User: The target is insulin-degrading enzyme-like, from Hydra vulgaris, and the binder is a 68-residue minibinder.
Target sequence: MLLKQNLDSSDYENLNQSSEINFHPYIKHKVYDIKKSENDPRDYCFLVLDNEIRILLVSDEATEKAAASVDVHVGFESDPDDVPGIAHFCEHMLFLGTHKYPIENEYSKFLSQNGGYSNAYTSDQHTNYYFGVKSDQLEGALDRFAQFFICPLFTESSTERELSAIDSEFQKNIFDDACRISSVDQETSKPGHVYTKFGSGNITTLKTIPSEKNIDIRDRLIKFYESHYSANIMTLVVLGK
Starting binder, the first template: MSFDPKTHPRLLARLASILAGASDDTDEVEIVAMIRSAIISTLLENGYSPEEAVELAQEFVDEWEEQR

A model of the two together, with the target as the first chain:
Amino acid sequence: MLLKQNLDSSDYENLNQSSEINFHPYIKHKVYDIKKSENDPRDYCFLVLDNEIRILLVSDEATEKAAASVDVHVGFESDPDDVPGIAHFCEHMLFLGTHKYPIENEYSKFLSQNGGYSNAYTSDQHTNYYFGVKSDQLEGALDRFAQFFICPLFTESSTERELSAIDSEFQKNIFDDACRISSVDQETSKPGHVYTKFGSGNITTLKTIPSEKNIDIRDRLIKFYESHYSANIMTLVVLGK
Amino acid sequence: MSFDPKTHPRLLARLASILAGASDDTDEVEIVAMIRSAIISTLLENGYSPEEAVELAQEFVDEWEEQR
Repeated sequence: MLLKQNLDSSDYENLNQSSEINFHPYIKHKVYDIKKSENDPRDYCFLVLDNEIRILLVSDEATEKAAASVDVHVGFESDPDDVPGIAHFCEHMLFLGTHKYPIENEYSKFLSQNGGYSNAYTSDQHTNYYFGVKSDQLEGALDRFAQFFICPLFTESSTERELSAIDSEFQKNIFDDACRISSVDQETSKPGHVYTKFGSGNITTLKTIPSEKNIDIRDRLIKFYESHYSANIMTLVVLGK
Repeated sequence: MSFDPKTHPRLLARLASILAGASDDTDEVEIVAMIRSAIISTLLENGYSPEEAVELAQEFVDEWEEQR
């Protein structure tokens, strides 16, 4: 499970400040001498921590920007049949507040003020989250980003509002497909665009139908996160100075 | 050891998606981070050692950097 299996907020606070919890994760496995070309000025270190997260650290003294990416081995193929789109919904919700940084726009504001950007994508079997930031701001960005995988809030209000954003994303994709089709001399649609529509979800799959079936979508969202987001299926890459 | 994306079609599709989407709004460092995490994750799932996974991801990144 990722860092205490998303327990309540008191357990998250104990990760860093309690005598009962290791204040430093233990390295279970380390690969130090990774082969690289002679022209590559970067240094590499691969770690597996005691919670089984896999981490590649890349050091580049010349970089003006730092970046990180987490690949989680869960995608829309893990959607329950009765709530298509919930993996994509989960992806959205991780950006909208965590116990450590509860203000919904805190993360995006931090990045935009520091030359950064963040996004994610949900594919069939993987969800990938990433950010970039000024190289001297990596630690602050990474601390905020890591909270997505420790204790996201999933507040009731943000959950309700974000359904509209997901539906707008779906409607935009339909419009873009229609525009390409109406352009008679265009090539056929890219295959990737078609398959992501079933995984994207919309108001129908995430609100209307669940409501008719007395499904609490927020409860299902939290359960999806808790049952799938564990450190042992995560791979983190960090590039910095 | 050599990495052939054609033997991992789901990974190849994900890499293509990363490269297509990233050309719109994403810096190269972000693209590289996503490529590395995607390749390493997939190869570890398929029984490659950590050393193999990291080195094969590096070969892909080196080739991509040469071609852009």
No protein discussed here has been made or tested; structures and binding effects alike are computed predictions. Trial 1 combines R14A in helix 1, R36K and L44V in helix 2, and V54S in helix 3. How does it fare?

Advisor: The combination is predicted to be harmful, by a large margin, so the template stays as it is. In the template, R14 forms a salt bridge with the target's D71, hydrogen-bonds to H126 and lies against S123. R36 sits near the target's R42, a like charge, while touching V237. L44 contacts R54, and V54 contacts I34 and F46. The variant's predicted complex is too uncertain to read new contacts from. Three of the four mutations shorten a side chain that touches the target, so lost contact is a plausible cause, but nothing here separates the four.

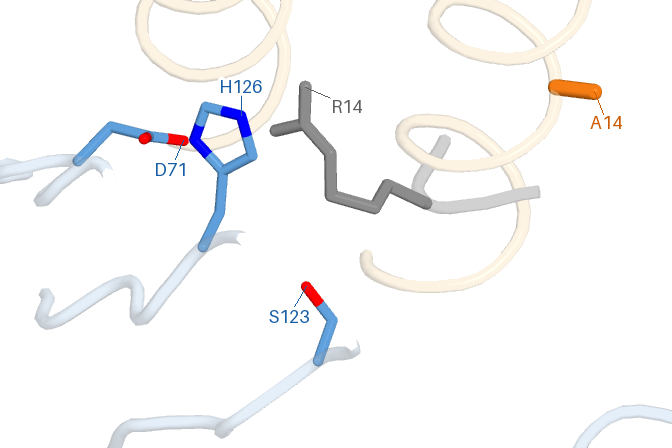
R14A, with the old side chain in gray, the new one in orange and the target's D71, S123 and H126 in blue. These views use one predicted model apiece and draw its polar contacts as dashes; the description keeps to bonds found in a majority of the models.

User: Trial 2 pairs D25E, in the loop between helices 1 and 2, with R36Y. What happens?

Advisor: Predicted affinity increases, and both mutations are carried into the template. R36 had a like charge nearby in the target's R42. Y36 instead hydrogen-bonds to the target's Y44 and rests against Y44, L56 and V237. In the loop, E25 makes contact with Y117, which D25 hardly reached. Replacing a positive charge near R42 with an aromatic ring that can rest on nonpolar neighbors probably helps, though the pair was tried together and the shares can't be divided.

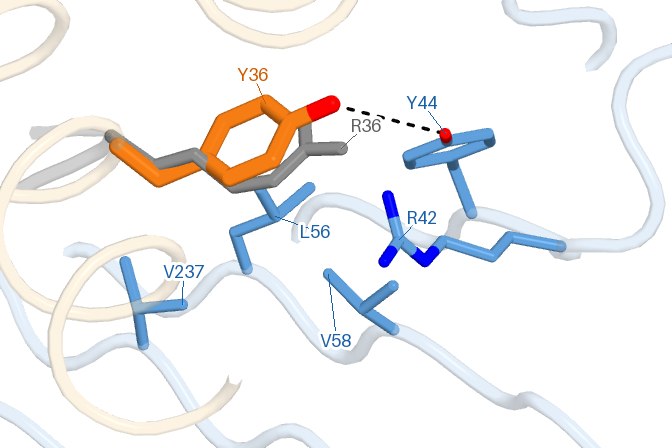
R36Y beside the target's R42, Y44, L56, V58 and V237.

User: Trial 3 makes I18L in helix 1 and Y36L in helix 2. Does the template change?

Advisor: No. The pair is predicted to be harmless, about level with the template, which is kept. L36 holds on to V237 but gives up the hydrogen bond to Y44 and the contacts with Y44 and L56. Meanwhile L18 reaches the target's Y121, where I18 had no steady contact, and the binder's E30 gains a salt bridge with K65. These gains may offset the losses at position 36.

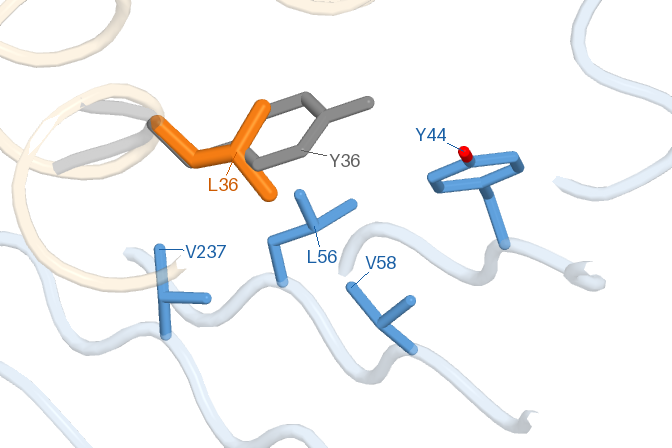
Y36L beside the target's Y44, L56, V58 and V237.

User: For trial 4, the mutations are E25M in the loop and L44M in helix 2. Better or worse?

Advisor: Neither: predicted binding is essentially unchanged, and the template remains. M25 still touches the target's Y117, and M44 still covers F46 and R54, just as L44 did. Leucine and methionine are both nonpolar and similar in size, which fits the flat result at position 44. The binder's T26 also picks up a hydrogen bond to Y130, with no visible benefit.

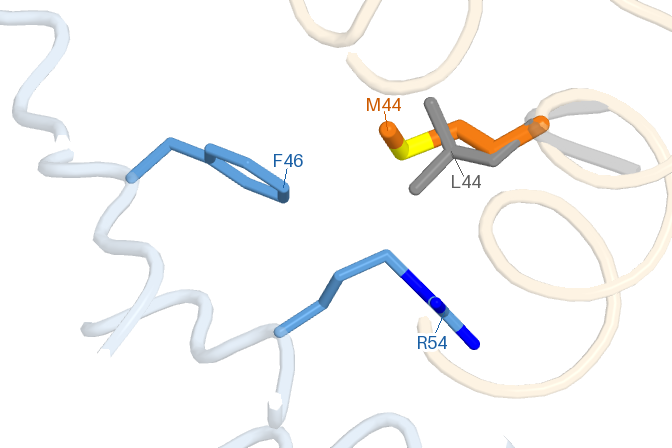
L44M beside the target's F46 and R54.

User: Trial 5 joins M34Q in helix 2 with V54T in helix 3. What is predicted?

Advisor: Little difference from the template, which stays. T54 keeps both of V54's current contacts, the target's I34 and L56; threonine is close to valine in size, so this is a mild swap. Q34 keeps Y130 but loses Y121. Elsewhere, E30 drops its hydrogen bond to the backbone of G132, while E55 gains one to the backbone of K35.

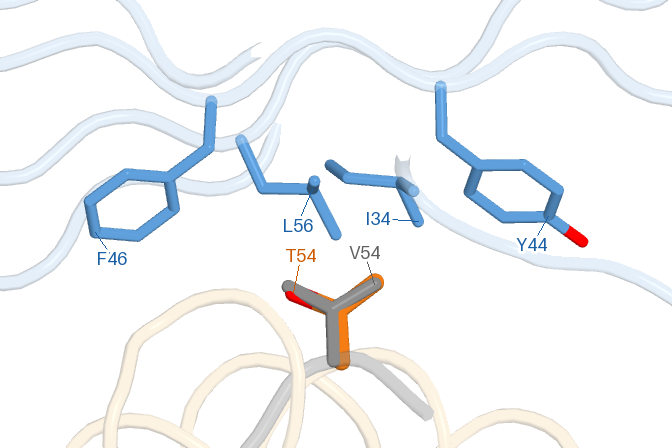
V54T beside the target's I34, Y44, F46 and L56.

User: Trial 6 is broader: R10N in helix 1, with E30W, M34R and E45D in helix 2. How does that set do?

Advisor: It is predicted to be harmless, performing on a par with the template, which is not replaced. R10 has salt bridges with the target's E77 and D124; N10 keeps only a hydrogen bond to D124. W30 spreads over Y117, Y130 and G132, giving up E30's contact with F131 and its hydrogen bond to G132. R34 exchanges Y121 for a hydrogen bond to N128 while staying on Y130. D45 keeps its hydrogen bond to H73, loses the one to H126 and gains a salt bridge with R54. Contacts are traded rather than simply lost, which may be why the total barely moves.

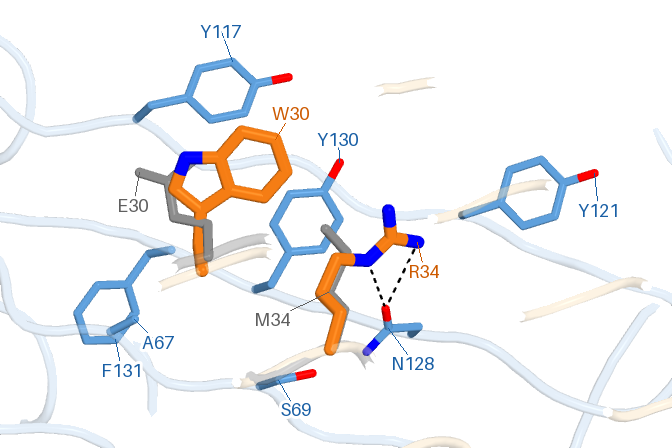
E30W and M34R beside the target's A67, S69, Y117, Y121, N128, Y130 and F131.

User: Trial 7 takes V29P and S41A in helix 2, plus Q58R and E65R in helix 3. Any effect?

Advisor: No clear one in silico, so the template holds. P29 still touches the target's K65 but loses A67 and L239. A41 stays against D71 without S41's hydrogen bond. R58 reproduces Q58's contacts: a hydrogen bond to the backbone of K35, and packing with K36 and Y44. R65 is the surprise, since it replaces a salt bridge to R42 with a like charge nearby. New salt bridges from the binder's E28 and E30 to K65 may compensate.

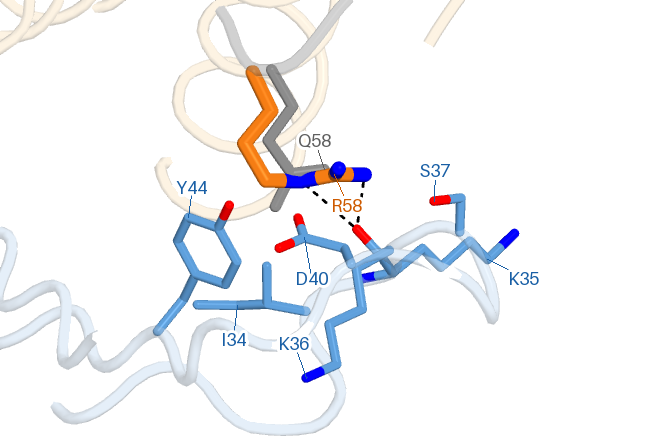
Q58R beside the target's I34, K35, K36, S37, D40 and Y44.

User: In trial 8, L44H in helix 2 goes with P50M, at the start of helix 3. What is the outcome?

Advisor: The pair matches the template in silico without beating it, so nothing is carried forward. H44 loses the target's F46 but hydrogen-bonds to R54 and stays against it. M50 keeps F46, lets go of V31 and reaches R54. Since M50 still covers F46, the long nonpolar side chain may make up for what H44 gives up there.

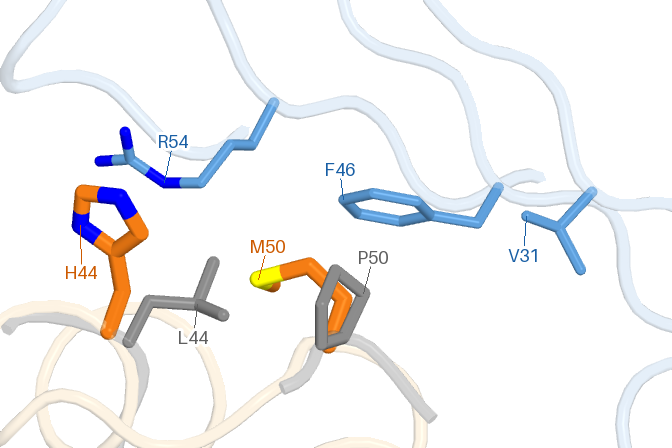
P50M and L44H beside the target's V31, F46 and R54.

User: Trial 9 brings in M34H, Y36Q and L44E in helix 2, and E51S in helix 3. How does it compare?

Advisor: It underperforms the template in silico, plainly, and is dropped. H34 swaps the target's Y121 for N128, with a hydrogen bond, and keeps Y130. Q36 retains L56 and V237 but loses Y44 altogether. S51 exchanges V31 for K35, including a hydrogen bond to its backbone. E44 is left with no steady contact, where L44 had covered F46 and R54. A charged side chain suits the ring of F46 poorly, so L44E is a reasonable suspect, but the four mutations came together.

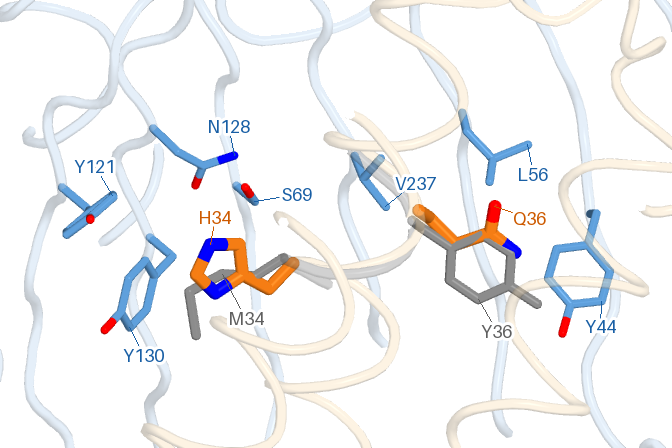
M34H and Y36Q beside the target's Y44, L56, S69, Y121, N128, Y130 and V237.

User: Trial 10 has G21E in helix 1, V29P and S37A in helix 2, and V54R in helix 3. What do the predictions say?

Advisor: They show predicted binding strongly diminished, and the template is unchanged. A37 keeps its contacts with the target's S69 and V237 but loses S37's hydrogen bonds to S69 and N128. R54 stays on I34, leaves L56, and gains Y44 plus a hydrogen bond to the backbone of K35. E21 newly touches Y121. V29P was harmless in trial 7's company, so suspicion falls more on the others, perhaps on the charge brought to V54's nonpolar spot. Still, many contacts survive, and they don't fully explain so large a drop.

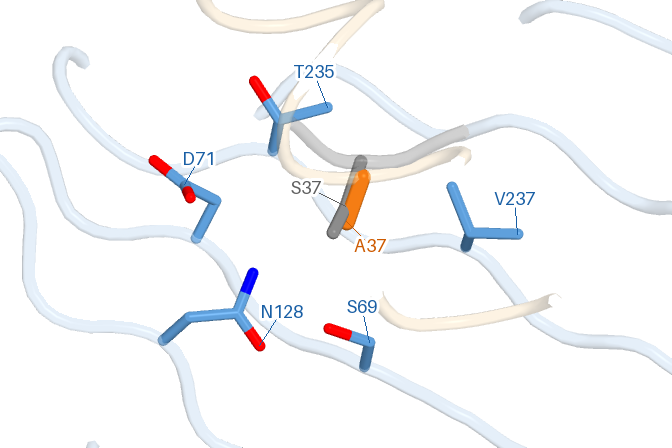
S37A beside the target's S69, D71, N128, T235 and V237.

User: Trial 11 tests R10L in helix 1 with E51D in helix 3. What changes?

Advisor: Almost nothing in predicted affinity, and the template carries on. L10 has no steady contact, so the salt bridges to the target's E77 and D124 disappear, as does the contact with Q125. D51, one carbon shorter than E51, hardly reaches V31. That these losses cost so little suggests the charge pairs at R10 add little to the predicted binding.

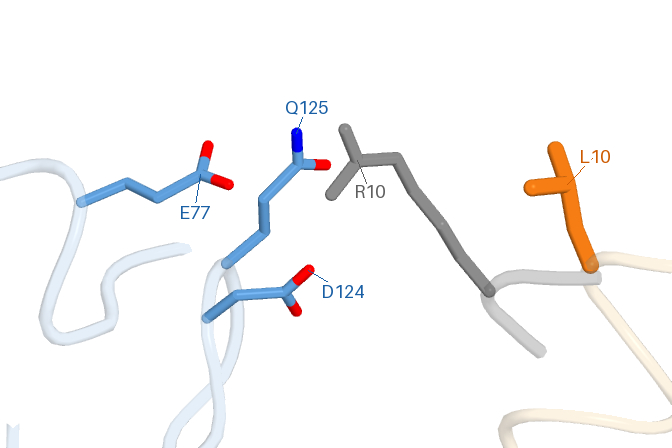
R10L beside the target's E77, D124 and Q125.

User: Trial 12 uses R10G in helix 1 and Y36F in helix 2. Does it move the prediction?

Advisor: Not noticeably; the pair is predicted to be harmless, and the template is retained. F36 keeps every one of Y36's neighbors, the target's Y44, L56 and V237, and loses only the hydrogen bond to Y44. The nonpolar contact therefore seems to matter more than the hydroxyl. G10, like L10 before it, touches nothing steadily.

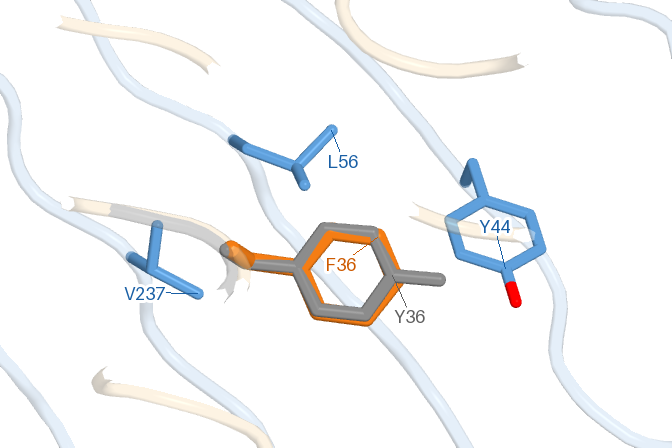
Y36F beside the target's Y44, L56 and V237.

User: Trial 13 changes two helix 2 residues, L44F and E45A. What is the result?

Advisor: Predicted affinity stays about where it was, and so does the template. F44 remains against the target's R54 but loses F46. A45 is too short to keep E45's hydrogen bonds to H73 and H126, and only grazes H73. R10 also loses its contacts with E77, D124 and Q125. In return, S17 meets Y121, S23 hydrogen-bonds to Y117, and T26 does so to Y130, which may balance the account.

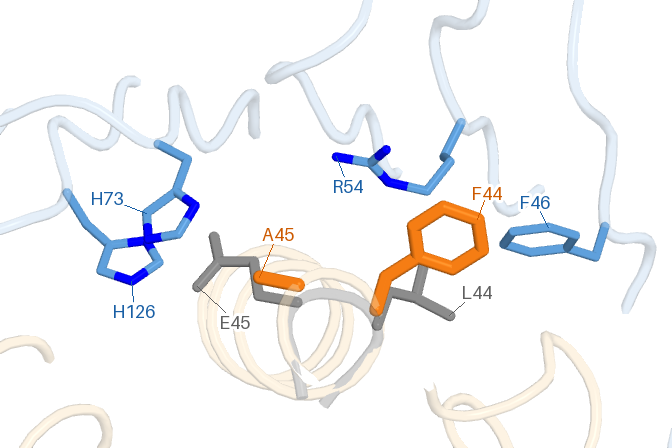
L44F and E45A beside the target's F46, R54, H73 and H126.

User: Trial 14 is R10I in helix 1, E25D in the loop, and E30I plus M34I in helix 2. How does it score against the template?

Advisor: It comes out about even, so the template is kept. I30 covers the target's Y117, Y130, F131 and G132, but cannot make E30's hydrogen bond to the backbone of G132. I34 keeps Y130 and loses Y121, and I10 has no steady contact. D25 again hardly meets Y117, at no clear cost in this company, which hints that D25E was not the main source of trial 2's gain. Isoleucine's nonpolar surface suits the aromatic rings around position 30, a likely reason the charge there can be spared.

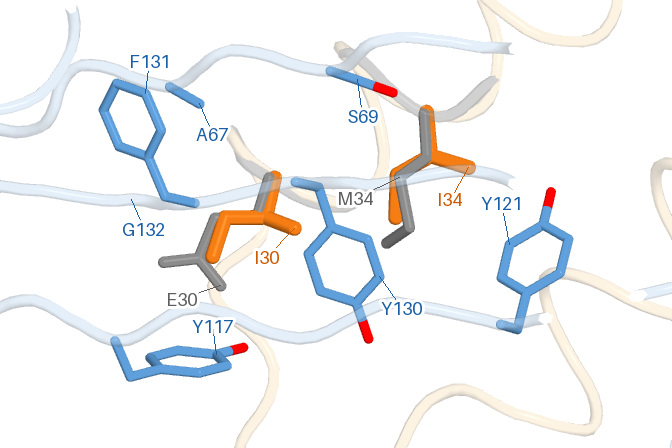
E30I and M34I beside the target's A67, S69, Y117, Y121, Y130, F131 and G132.

User: Trial 15 comprises R14Y and I18L in helix 1, D27S in the loop and F60Y in helix 3. What is predicted?

Advisor: The set outperforms the template in silico, and all four mutations are carried forward. Y14 gives up R14's salt bridge with the target's D71 but hydrogen-bonds to D71 and N128, and it touches D71, Y121, S123 and H126. L18 gains Y121 and N128. S27 loses the salt bridge to K65 while staying in contact with it, and Y60, like F60, has no steady target contact. The broader contact from Y14's aromatic ring is a plausible reason, but the four were not separated. I18L also appeared in trial 3, without a net gain.

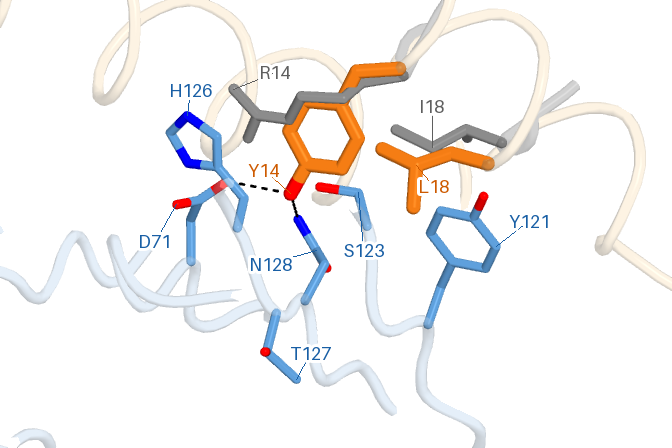
R14Y and I18L beside the target's D71, Y121, S123, H126, T127 and N128.

User: Which design is the overall best, and what does this target want from a binder?

Advisor: The best is the template after trial 15, predicted to be better than the start. It carries R14Y, I18L, D25E, D27S, R36Y and F60Y.
Final design: MSFDPKTHPRLLAYLASLLAGASDETSEVEIVAMIYSAIISTLLENGYSPEEAVELAQEYVDEWEEQR

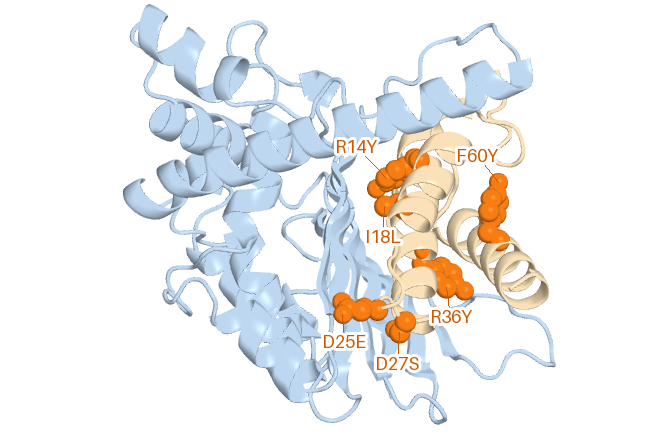
The whole final complex, with the target in pale blue, the binder in pale orange and the side chains that differ from the start as orange spheres.

The predictions favor a largely nonpolar helix 2 face with polar contacts around it. Position 36 wants a nonpolar or aromatic side chain against the target's Y44, L56 and V237: tyrosine came in with a gain, and phenylalanine and leucine held level. The arginine it replaced sat near R42, and glutamine appeared only in a weaker set. Position 44 tolerates leucine, methionine, phenylalanine and even histidine beside F46 and R54, but glutamate is best avoided. Position 54 accepts valine or threonine near I34 and L56; arginine and serine appeared only in sets predicted to be much worse.

In helix 1, tyrosine at 14 and leucine at 18 are favored near D71, Y121 and N128, though their gain was shared. S37 is worth keeping for its hydrogen bonds to S69 and N128, since its only replacement came in a poor set.

Other positions look forgiving. R10 can lose its salt bridges, and positions 30 and 34 accept quite different side chains around Y130, at little predicted cost. The advice, then, is to protect the nonpolar contacts at 36, 44 and 54 first, keep charge out of 44 and 54, and not count on surface salt bridges alone to improve predicted binding.